# Shaping a minibinder against a SecDF P1 head subdomain protein

A tyrosine stands out at this binding site, offering both an aromatic ring and a hydrogen-bonding hydroxyl on a helix lined with hydrophobic side chains. It belongs to our target, a SecDF P1 head subdomain domain-containing protein from Chryseobacterium.

Target sequence: MLLIDKTFTQNFMKYTLLIVGIFISNILFSQNTSEIVDVIPDGEIKEEQNIEAQKYIAEYLNNFFSKKHERINGFYLVIEQKKQNNRNTLEIENIPFLTSKDIKDIMLIKNGDKYPTVSFQFNNTGTSKLQKVTSKNFGNGIAIIIDKEIITMSMISSDIQDGKFEYNSVLPYSETEILIKKLK

Starting binder, with 66 residues and three helices: SKPEILEEILELLIKIDESDDLEEDREIASEIAEKVKEYEKVAENEDDYAIIQLIKKYMLNLGFPI

Folding the sequences together gives this model.
């Protein structure tokens, strides 16, 4: 359960309402910009609005990131996604079906952009485990957990027989490299 | 514009958190994904990329990768 005090959540909601009010006010200002713009530089107003929006989104999201997935590093079957008390929860098995012992090799593939593709090659034992799990769990998910955080989640749509698993990282190459080394 | 796109994303983030229906959540997540793609087109500095990554990480932990 989150340890965030209910008072913090209520204060965050108040600040969120203030942010929305500021945005609405500036939208209406934009409708009348030809008469008002001479007083305040338009570019400076837009940049300040963007900085404030970024700040509030970050504060909003960080209040919810306190939840950890108490599991060792590895690959986990995701059994169910459900909504409970207006919170999304993931039912994830407590024991990984693949760990570092099952990995033969990890490759980072540059796609000419910031975000690499991570390609896992499992050894013979890991290949058998992956095929078994994927063949029996169509429609469920596979999550990779590192440092108690979900790194990726993919839906199982077919059995995987070749012992290869790929995902597209949402982190730059150097950060992705640091992260996946924790599975070695 | 950048701040307007972020405002829409924030409203959708609040909406998905307040929703009590998982199927509604899937639709809202799709809307968030579309707005994040719009923001990606106008992203230009490290702060823009940082907020995009934070939103994507959050959505991933909800079970809605984007």
């Amino acid at each position: 359960m989150l340890l965030i005090d209910k008072t913090f959540t209520q204060n965050f909601m108040k600040y969120t309402l203030l942010i929305v009010g500021i945005f609405i006010s500036n939208i209406l200002f934009s409708q009348n910009t030809s008469e008002i713009v001479d007083v305040i530089p338009d570019g400076e107003i837009k940049e300040e609005q963007n900085i404030e929006a970024q700040k509030y989104i970050a504060e909003y999201l960080n209040n919810f990131f306190s939840k950890k997935h108490e599991r060792i590093n590895g690959f986990y079957l995701v059994i169910e996604q459900k909504k409970q008390n207006n919170r999304n929860t993931l039912e994830i098995e407590n024991i990984p079906f693949l760990t570092s012992k099952d990995i033969k090799d990890i490759m980072l593939i540059k796609n000419g952009d910031k975000y690499p593709t991570v390609s896992f090659q499992f050894n013979n034992t890991g290949t058998s485990k992956l095929q078994k799990v994927t063949s029996k769990n169509f429609g469920n998910g596979i999550a990779i957990i590192i440092d108690k955080e979900i790194i990726t989640m993919s839906m199982i749509s077919s059995d995987i027989q070749d012992g290869k698993f790929e995902y597209n990282s949402v982190l730059p190459y150097s950060e992705t490299e640091i992260l996946i080394k924790k599975l070695k | 514009s950048k701040p307007e796109i972020l405002e829409e994303i924030l409203e959708l983030l609040i909406k998905i958190d307040e929703s009590d229906d998982l199927e509604e959540d899937r639709e809202i997540a799709s809307e968030i994904a579309e707005k994040v793609k719009e923001y990606e087109k106008v992203a230009e500095n490290e702060d823009d990329y940082a907020i995009i990554q934070l939103i994507k990480k959050y959505m991933l932990n909800l079970g809605f990768p984007i």

All structures and effects on binding here are computed, so treat them as plausible estimates rather than measurements.

At the start, binder helices 1 and 3 lie against the target helix carrying Ile57, Tyr60 and Leu61. Helix 3 also reaches the target strand around Ile151, while helix 2 meets target Lys83. Residues belong to the binder unless marked as the target's, and the parent sequence is always the best design so far.

## Round 1: Ile51Val and Leu54Lys

With Ile51Val and Leu54Lys, the predicted association with the target improves greatly. In helix 3, Val51 keeps target Gln54 and Ile57 but releases Ala58. Lys54 trades leucine's contacts with target Leu61 and Phe65 for a hydrogen bond to target Asn62. That bond may help, although neither substitution is tested alone. Both are carried forward.

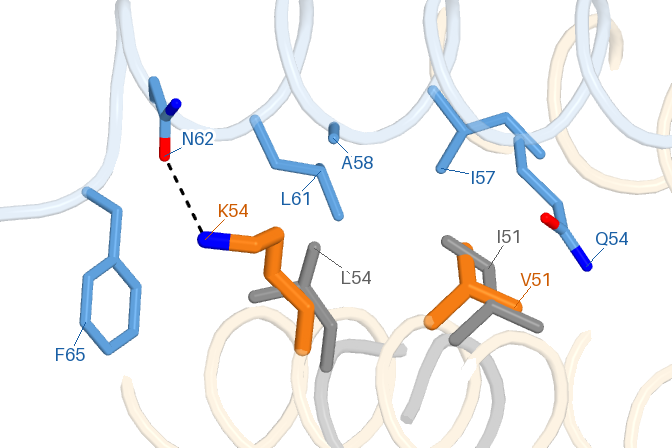
Leu54Lys and Ile51Val near target Gln54, Ala58 and Asn62, with old side chains gray, new ones orange and target residues blue. Dashes in these pictures mark polar contacts in a single prediction; the text goes by what most predictions agree on, which may be fewer bonds.

## Round 2: Asp21Ser, Asp48Glu and Asn61Gln

The Asp21Ser, Asp48Glu and Asn61Gln variant is modelled as a better binder than the parent sequence. In helix 3, the longer Gln61 hydrogen bonds to target Ser66 and the Lys67 backbone, where asparagine made little contact, so added reach may explain the gain. Glu48 keeps a bond to target Asn50 but loses Gln54, and loop residue 21 stays peripheral. All three are kept.

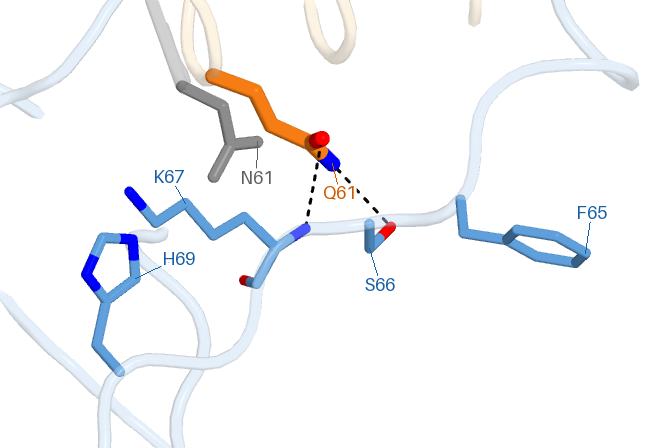
Asn61Gln beside target Ser66, Lys67 and His69.

## Round 3: Asp20Thr and Tyr39Phe

For Asp20Thr and Tyr39Phe, the computed consequence is much weaker binding. The variant cannot be placed reliably on the target. In the parent sequence, loop residue Asp20 only grazes the target, while Tyr39 in helix 2 hydrogen bonds to target Asn50. Losing that hydroxyl is a plausible cause, and the pair is dropped.

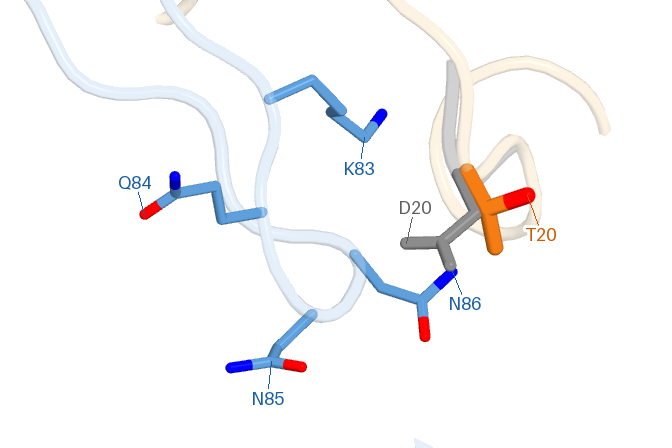
Asp20Thr overlaid on the parent pose near target Lys83 and Asn86.

## Round 4: Leu60Gln and Leu62Phe

Leu60Gln and Leu62Phe are predicted to weaken binding sharply. Leu60, late in helix 3, lies across the target strand from Ile150 to Met153. Glutamine replaces this packing with a hydrogen bond to the target's Ile151 backbone, probably a poor exchange on a hydrophobic surface. Phe62 shifts a backbone bond from target Gln81 to Asn88. Neither is retained.

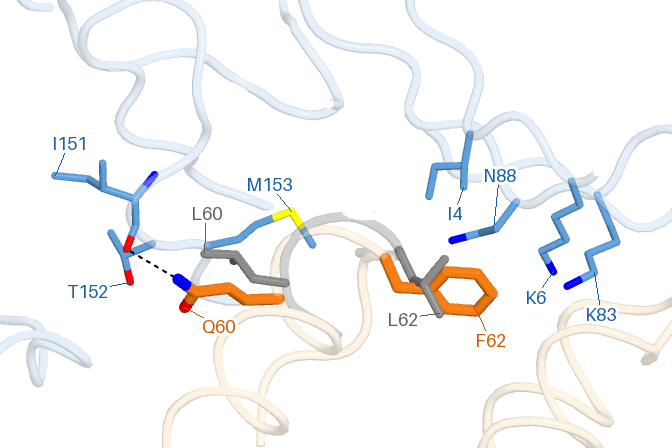
Leu60Gln and Leu62Phe with target Asn88, Ile151, Thr152 and Met153.

## Round 5: Asp17Glu, Leu22Asp and Phe64Tyr

With Asp17Glu, Leu22Asp and Phe64Tyr, the modelled association deteriorates severely. No dependable complex emerges. Previously, Asp17 bonded to target Tyr60, while Leu22 and Phe64 rested against target Gln81. A charge at position 22 may be costly to shield from water, but its effect is not isolated. The parent sequence stands.

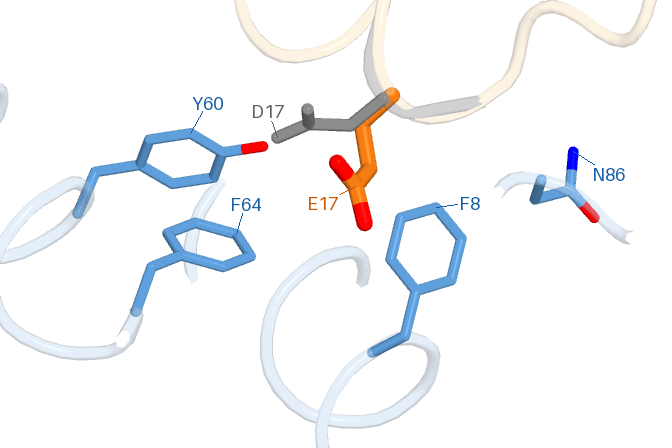
Asp17Glu superimposed on the parent pose beside target Phe8, Tyr60 and Phe64.

## Round 6: Glu18Ile, Asp25Thr and Asp47Ser

The Glu18Ile, Asp25Thr and Asp47Ser variant looks like a worse binder in the prediction. Asp25 in helix 2 forms a salt bridge with target Lys83 and a hydrogen bond to target Asn88, and neutral threonine keeps neither. Ile18 gains target Phe8 but loses a backbone bond to Asn86, while Ser47 bonds to target Gln54. The losses apparently dominate, and the set is discarded.

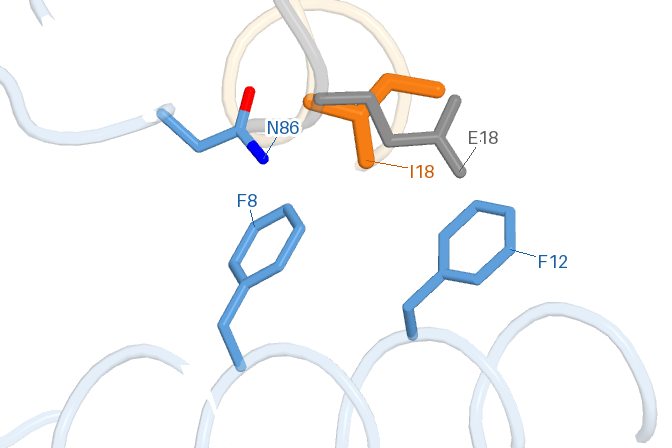
Glu18Ile near target Phe8, Phe12 and Asn86.

## Round 7: Ser1Asp, Asp20Glu, Ser21Arg and Glu46Gln

For Ser1Asp, Asp20Glu, Ser21Arg and Glu46Gln, predicted binding holds about level. The first three occupy loop positions with little target contact. Gln46 in helix 3 gives up a salt bridge to target Lys114, suggesting that this charge pair contributes little. The parent sequence is unchanged.

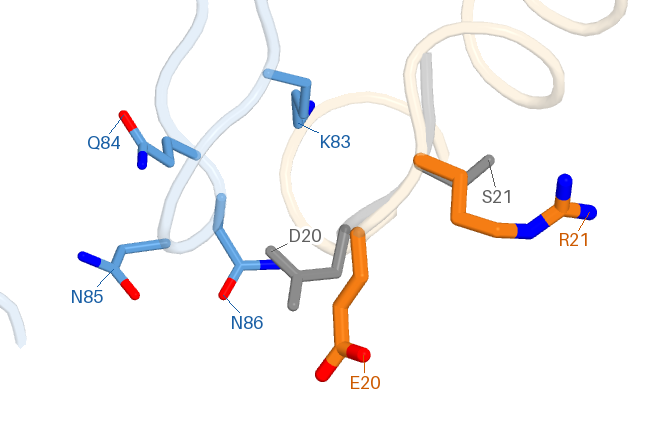
Asp20Glu and Ser21Arg beside target Lys83 through Asn86.

## Round 8: Ile14Leu, Asp17Glu, Glu40Ala and Gln53Tyr

Ile14Leu, Asp17Glu, Glu40Ala and Gln53Tyr are predicted to weaken binding. Positions 14 and 17 in helix 1 both keep target Tyr60, Tyr53 moves from target Tyr115 to Val170 and Leu171, and position 40 has no lasting contact. Elsewhere, Val51 loses target Ile57, and Gln61 loses its bond to target Lys67. These contacts identify no clear cause, and the variant is set aside.

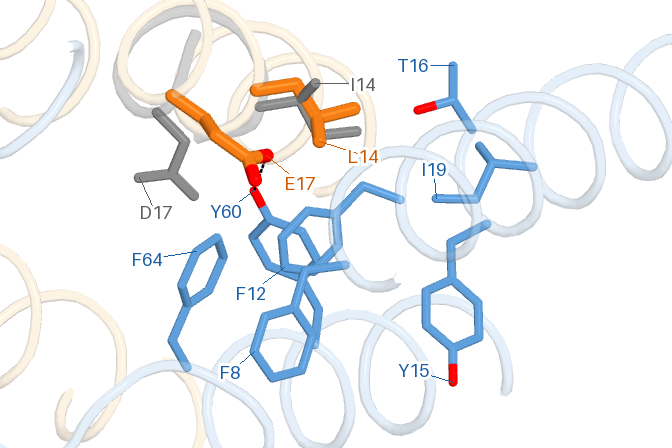
Asp17Glu and Ile14Leu among target Phe12, Thr16, Tyr60 and Phe64.

## Round 9: Leu10Ile and Asp47Leu

With Leu10Ile and Asp47Leu, the computed association seems to hold. Ile10 in helix 1 keeps target Ile57 and exchanges target Ile19 and Tyr60 for Tyr56, so a similar hydrophobic shape appears acceptable. Position 47 only skims target Gln54 either way. Neither is adopted.

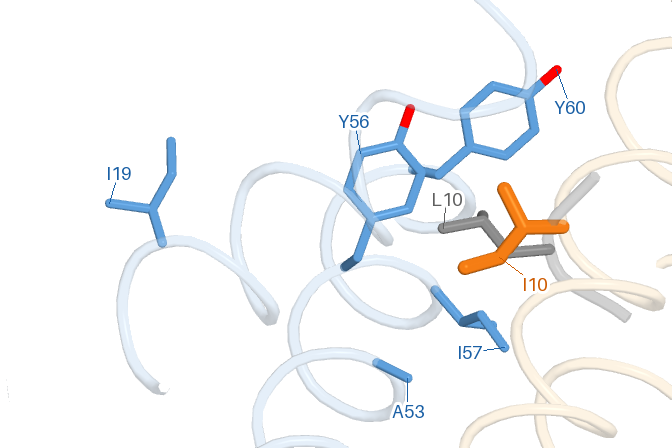
Leu10Ile against target Tyr56, Ile57 and Tyr60.

## Round 10: Asp20Ile, Asp25Leu and Leu60Val

The Asp20Ile, Asp25Leu and Leu60Val variant is expected to bind less well than the parent sequence. Leu25 touches target Asn88 but cannot form the salt bridge to target Lys83. The shorter Val60 retains target Ile150 and Ile151 without reaching Thr152 or Met153. Either loss could matter, whereas position 20 remains marginal. None is kept.

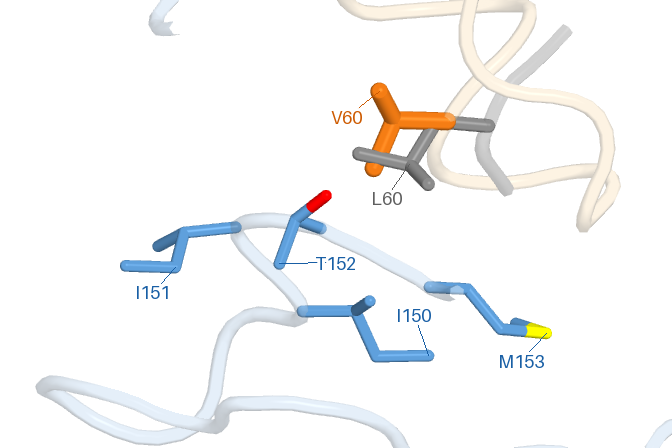
Leu60Val beside target Ile150 through Met153.

## Round 11: Ile14Lys, Asp17Glu, Gln53Tyr and Leu62Ser

For Ile14Lys, Asp17Glu, Gln53Tyr and Leu62Ser, predicted binding improves. Lys14 lies against target Tyr60, Glu17 hydrogen bonds to it, and Tyr53 covers target Val170 and Leu171. Ser62 preserves the backbone bond to target Gln81, which now also bonds to binder Arg26.

Glu17 and Tyr53 also appeared in the losing variant of round 8, so their value may depend on their companions, or the gain may arise elsewhere. All four enter the parent sequence.

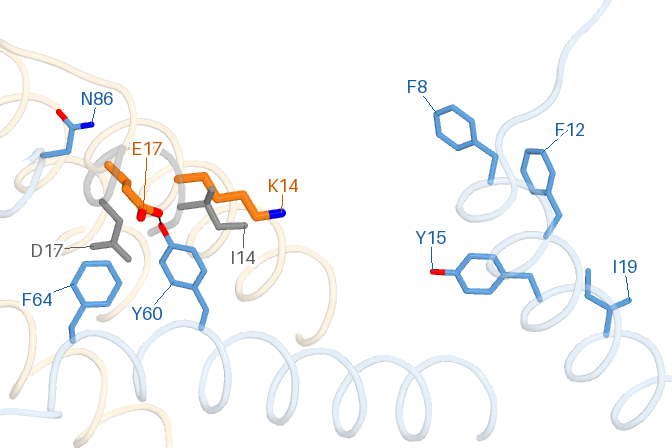
Asp17Glu and Ile14Lys near target Phe12, Tyr60 and Phe64.

## Round 12: Arg26Ser, Tyr39Gln and Gln61Leu

Arg26Ser, Tyr39Gln and Gln61Leu are predicted to weaken binding greatly. Helix 2 loses the hydrogen bonds from Arg26 to target Gln81 and from Tyr39 to target Asn50. Leu61 adds hydrophobic contact with target Phe64 and Ile150, apparently too little to compensate. The set is dropped.

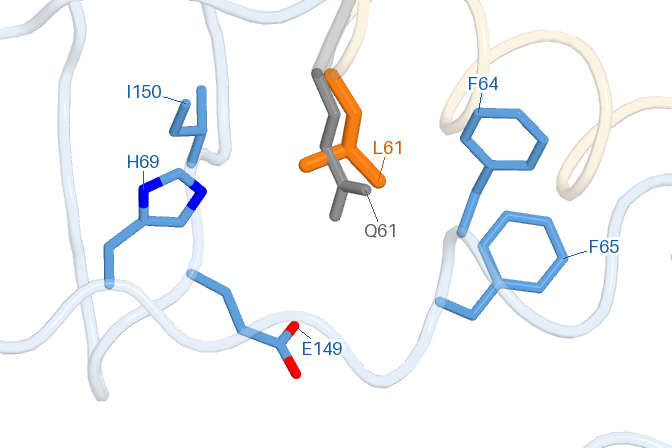
Gln61Leu among target Phe64, Phe65 and Ile150.

## Round 13: Leu6Phe, Glu17Arg, Asp47Ser and Leu60His

With Leu6Phe, Glu17Arg, Asp47Ser and Leu60His, the modelled association deteriorates sharply. Arg17 loses the bond to target Tyr60 and brings positive charge near target Arg87. His60 bonds to target Thr152 and Met153 but leaves Ile151 and Val170. Repulsion and lost hydrophobic packing are likely costs, since Phe6 keeps its partners and Ser47 gains a bond. The parent sequence stays.

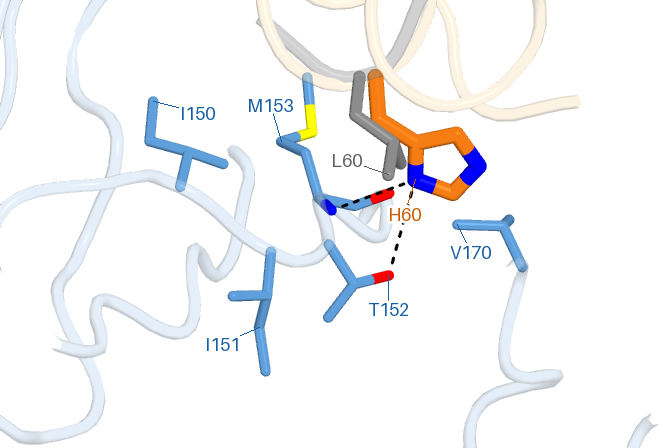
Leu60His with target Ile151, Thr152, Met153 and Val170.

## Round 14: Asp25Tyr and Glu48Arg

The Asp25Tyr and Glu48Arg variant is computed to be a far worse binder. Its position on the target is uncertain. Arg48 might relieve repulsion from target Glu47, but Tyr25 puts a bulky neutral ring where a carboxylate paired with target Lys83, which seems the likelier problem. Both are discarded.

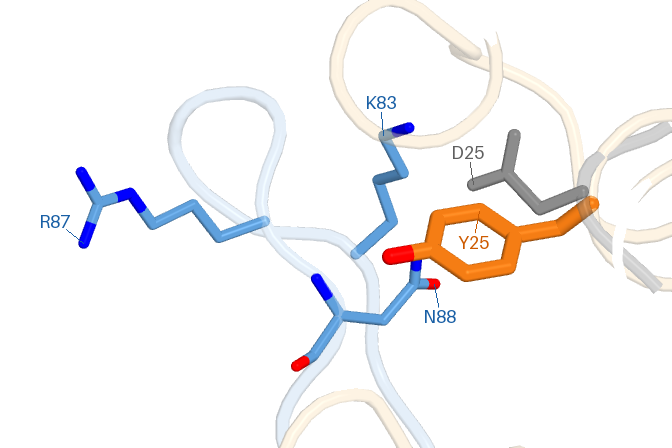
Asp25Tyr overlaid on the parent pose near target Lys83, Arg87 and Asn88.

## Round 15: Glu48Leu and Lys54Gln

For Glu48Leu and Lys54Gln, expected binding is about unchanged. Leu48 leaves target Glu47 and Asn50 for Lys114. Gln54 keeps only target Ala58, while new polar contacts form elsewhere, including Lys2 with target Glu47. The bond to target Asn62 from round 1 thus appears replaceable in this setting. The parent sequence is retained.

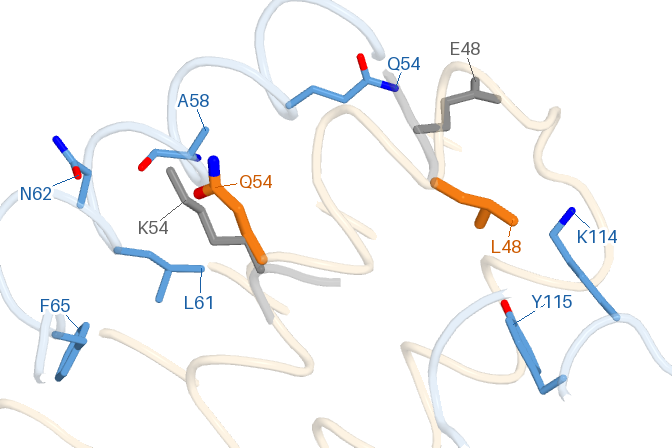
Lys54Gln and Glu48Leu with target Ala58, Asn62 and Lys114.

## Round 16: Leu13His, Leu22Ala and Leu60Gln

Leu13His, Leu22Ala and Leu60Gln are predicted to weaken binding severely. Each helix loses a leucine: Leu13 met target Tyr60 and Leu61, Leu22 met target Gln81, and Leu60 met the target's Ile151 strand. No trustworthy arrangement remains, perhaps because so much hydrophobic surface disappears together. None is carried forward.

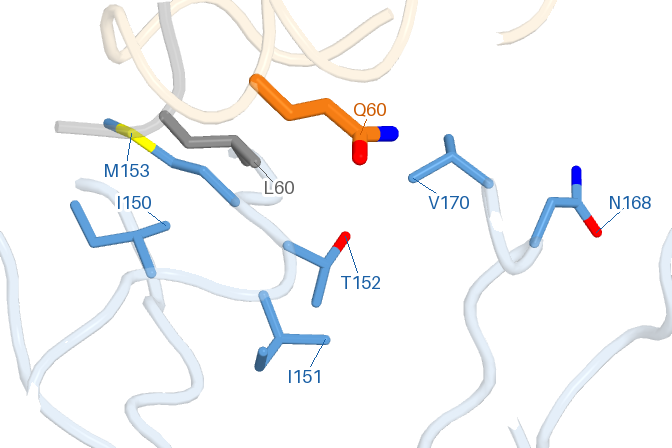
Leu60Gln near target Ile151, Thr152 and Val170.

## Round 17: Asp25Gln and Ile55Gln

With Asp25Gln and Ile55Gln, the predicted association is far poorer. The bound geometry is unresolved, so we reason from the parent sequence, which stands. Gln25 removes the charge facing target Lys83, and Gln55 puts a polar amide where helix 3 met target Ile57 and Leu61. Either could be responsible.

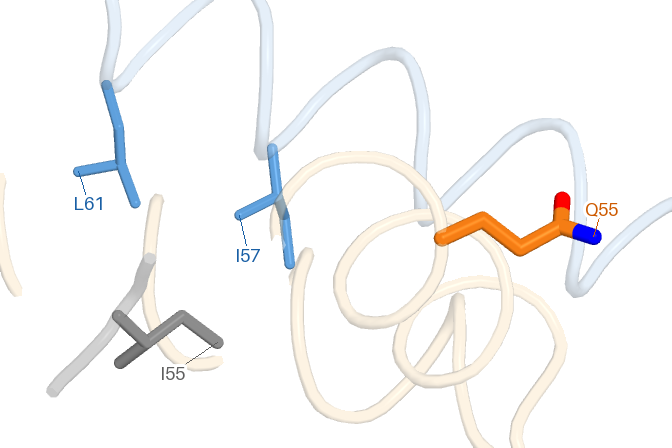
Ile55Gln superimposed on the parent pose against target Ile57 and Leu61.

## Round 18: Tyr53His, Ile55Glu, Gln61Thr and Phe64Met

The Tyr53His, Ile55Glu, Gln61Thr and Phe64Met variant is modelled as a much worse binder. It has no reliable placement. Burying Glu55 against target Ile57 and Leu61 is a plausible penalty, although the other substitutions alter side chains facing target Val170, Phe65 and Asn88. The set is rejected.

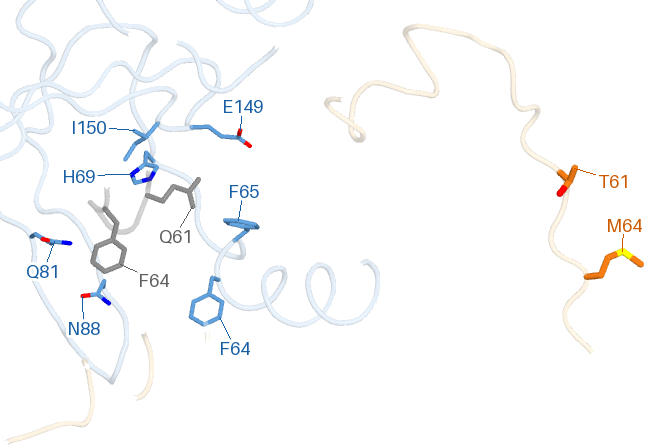
Gln61Thr and Phe64Met overlaid on the parent pose near target Phe65, Gln81 and Asn88.

## What this target wants from a binder

The best design is that of round 11, which includes the substitutions of rounds 1 and 2 and is predicted to bind far better than the start.

Final sequence: SKPEILEEILELLKKIEESDSLEEDREIASEIAEKVKEYEKVAENEDEYAVIYKIKKYMLQSGFPI

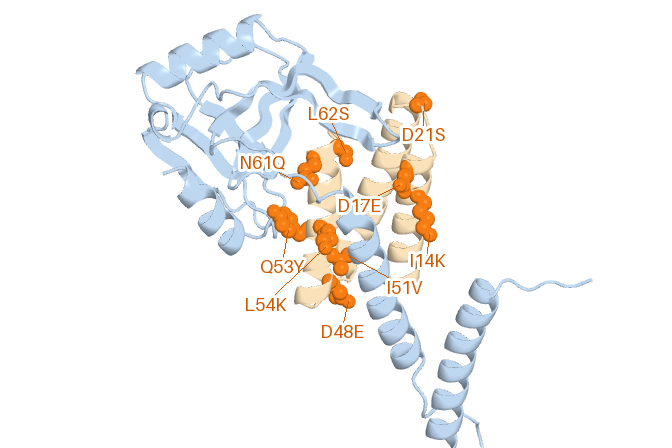
The final complex, with the target pale blue, the binder pale orange and side chains that differ from the start as orange spheres.

The predictions favor a hydrophobic center, with binder Leu6, Leu10, Leu13, Ile55 and Tyr58 covering the target helix around Ile57 and Leu61, and binder Leu60 on the target's Ile151 strand. Around it, they favor specific polar partners: Asp25 for target Lys83 and Asn88, Tyr39 for target Asn50, and an acidic residue at 17 for target Tyr60. Val51 with Lys54 gives the largest predicted gain, while Gln61 and Tyr53 arrive in other favorable sets.

Because substitutions always come in groups, rules for single positions remain inferences. Still, the predictions consistently disfavor variants that remove the charge at 25, replace Tyr39 or Leu22, make 55 polar, or put a shorter or polar side chain at 60.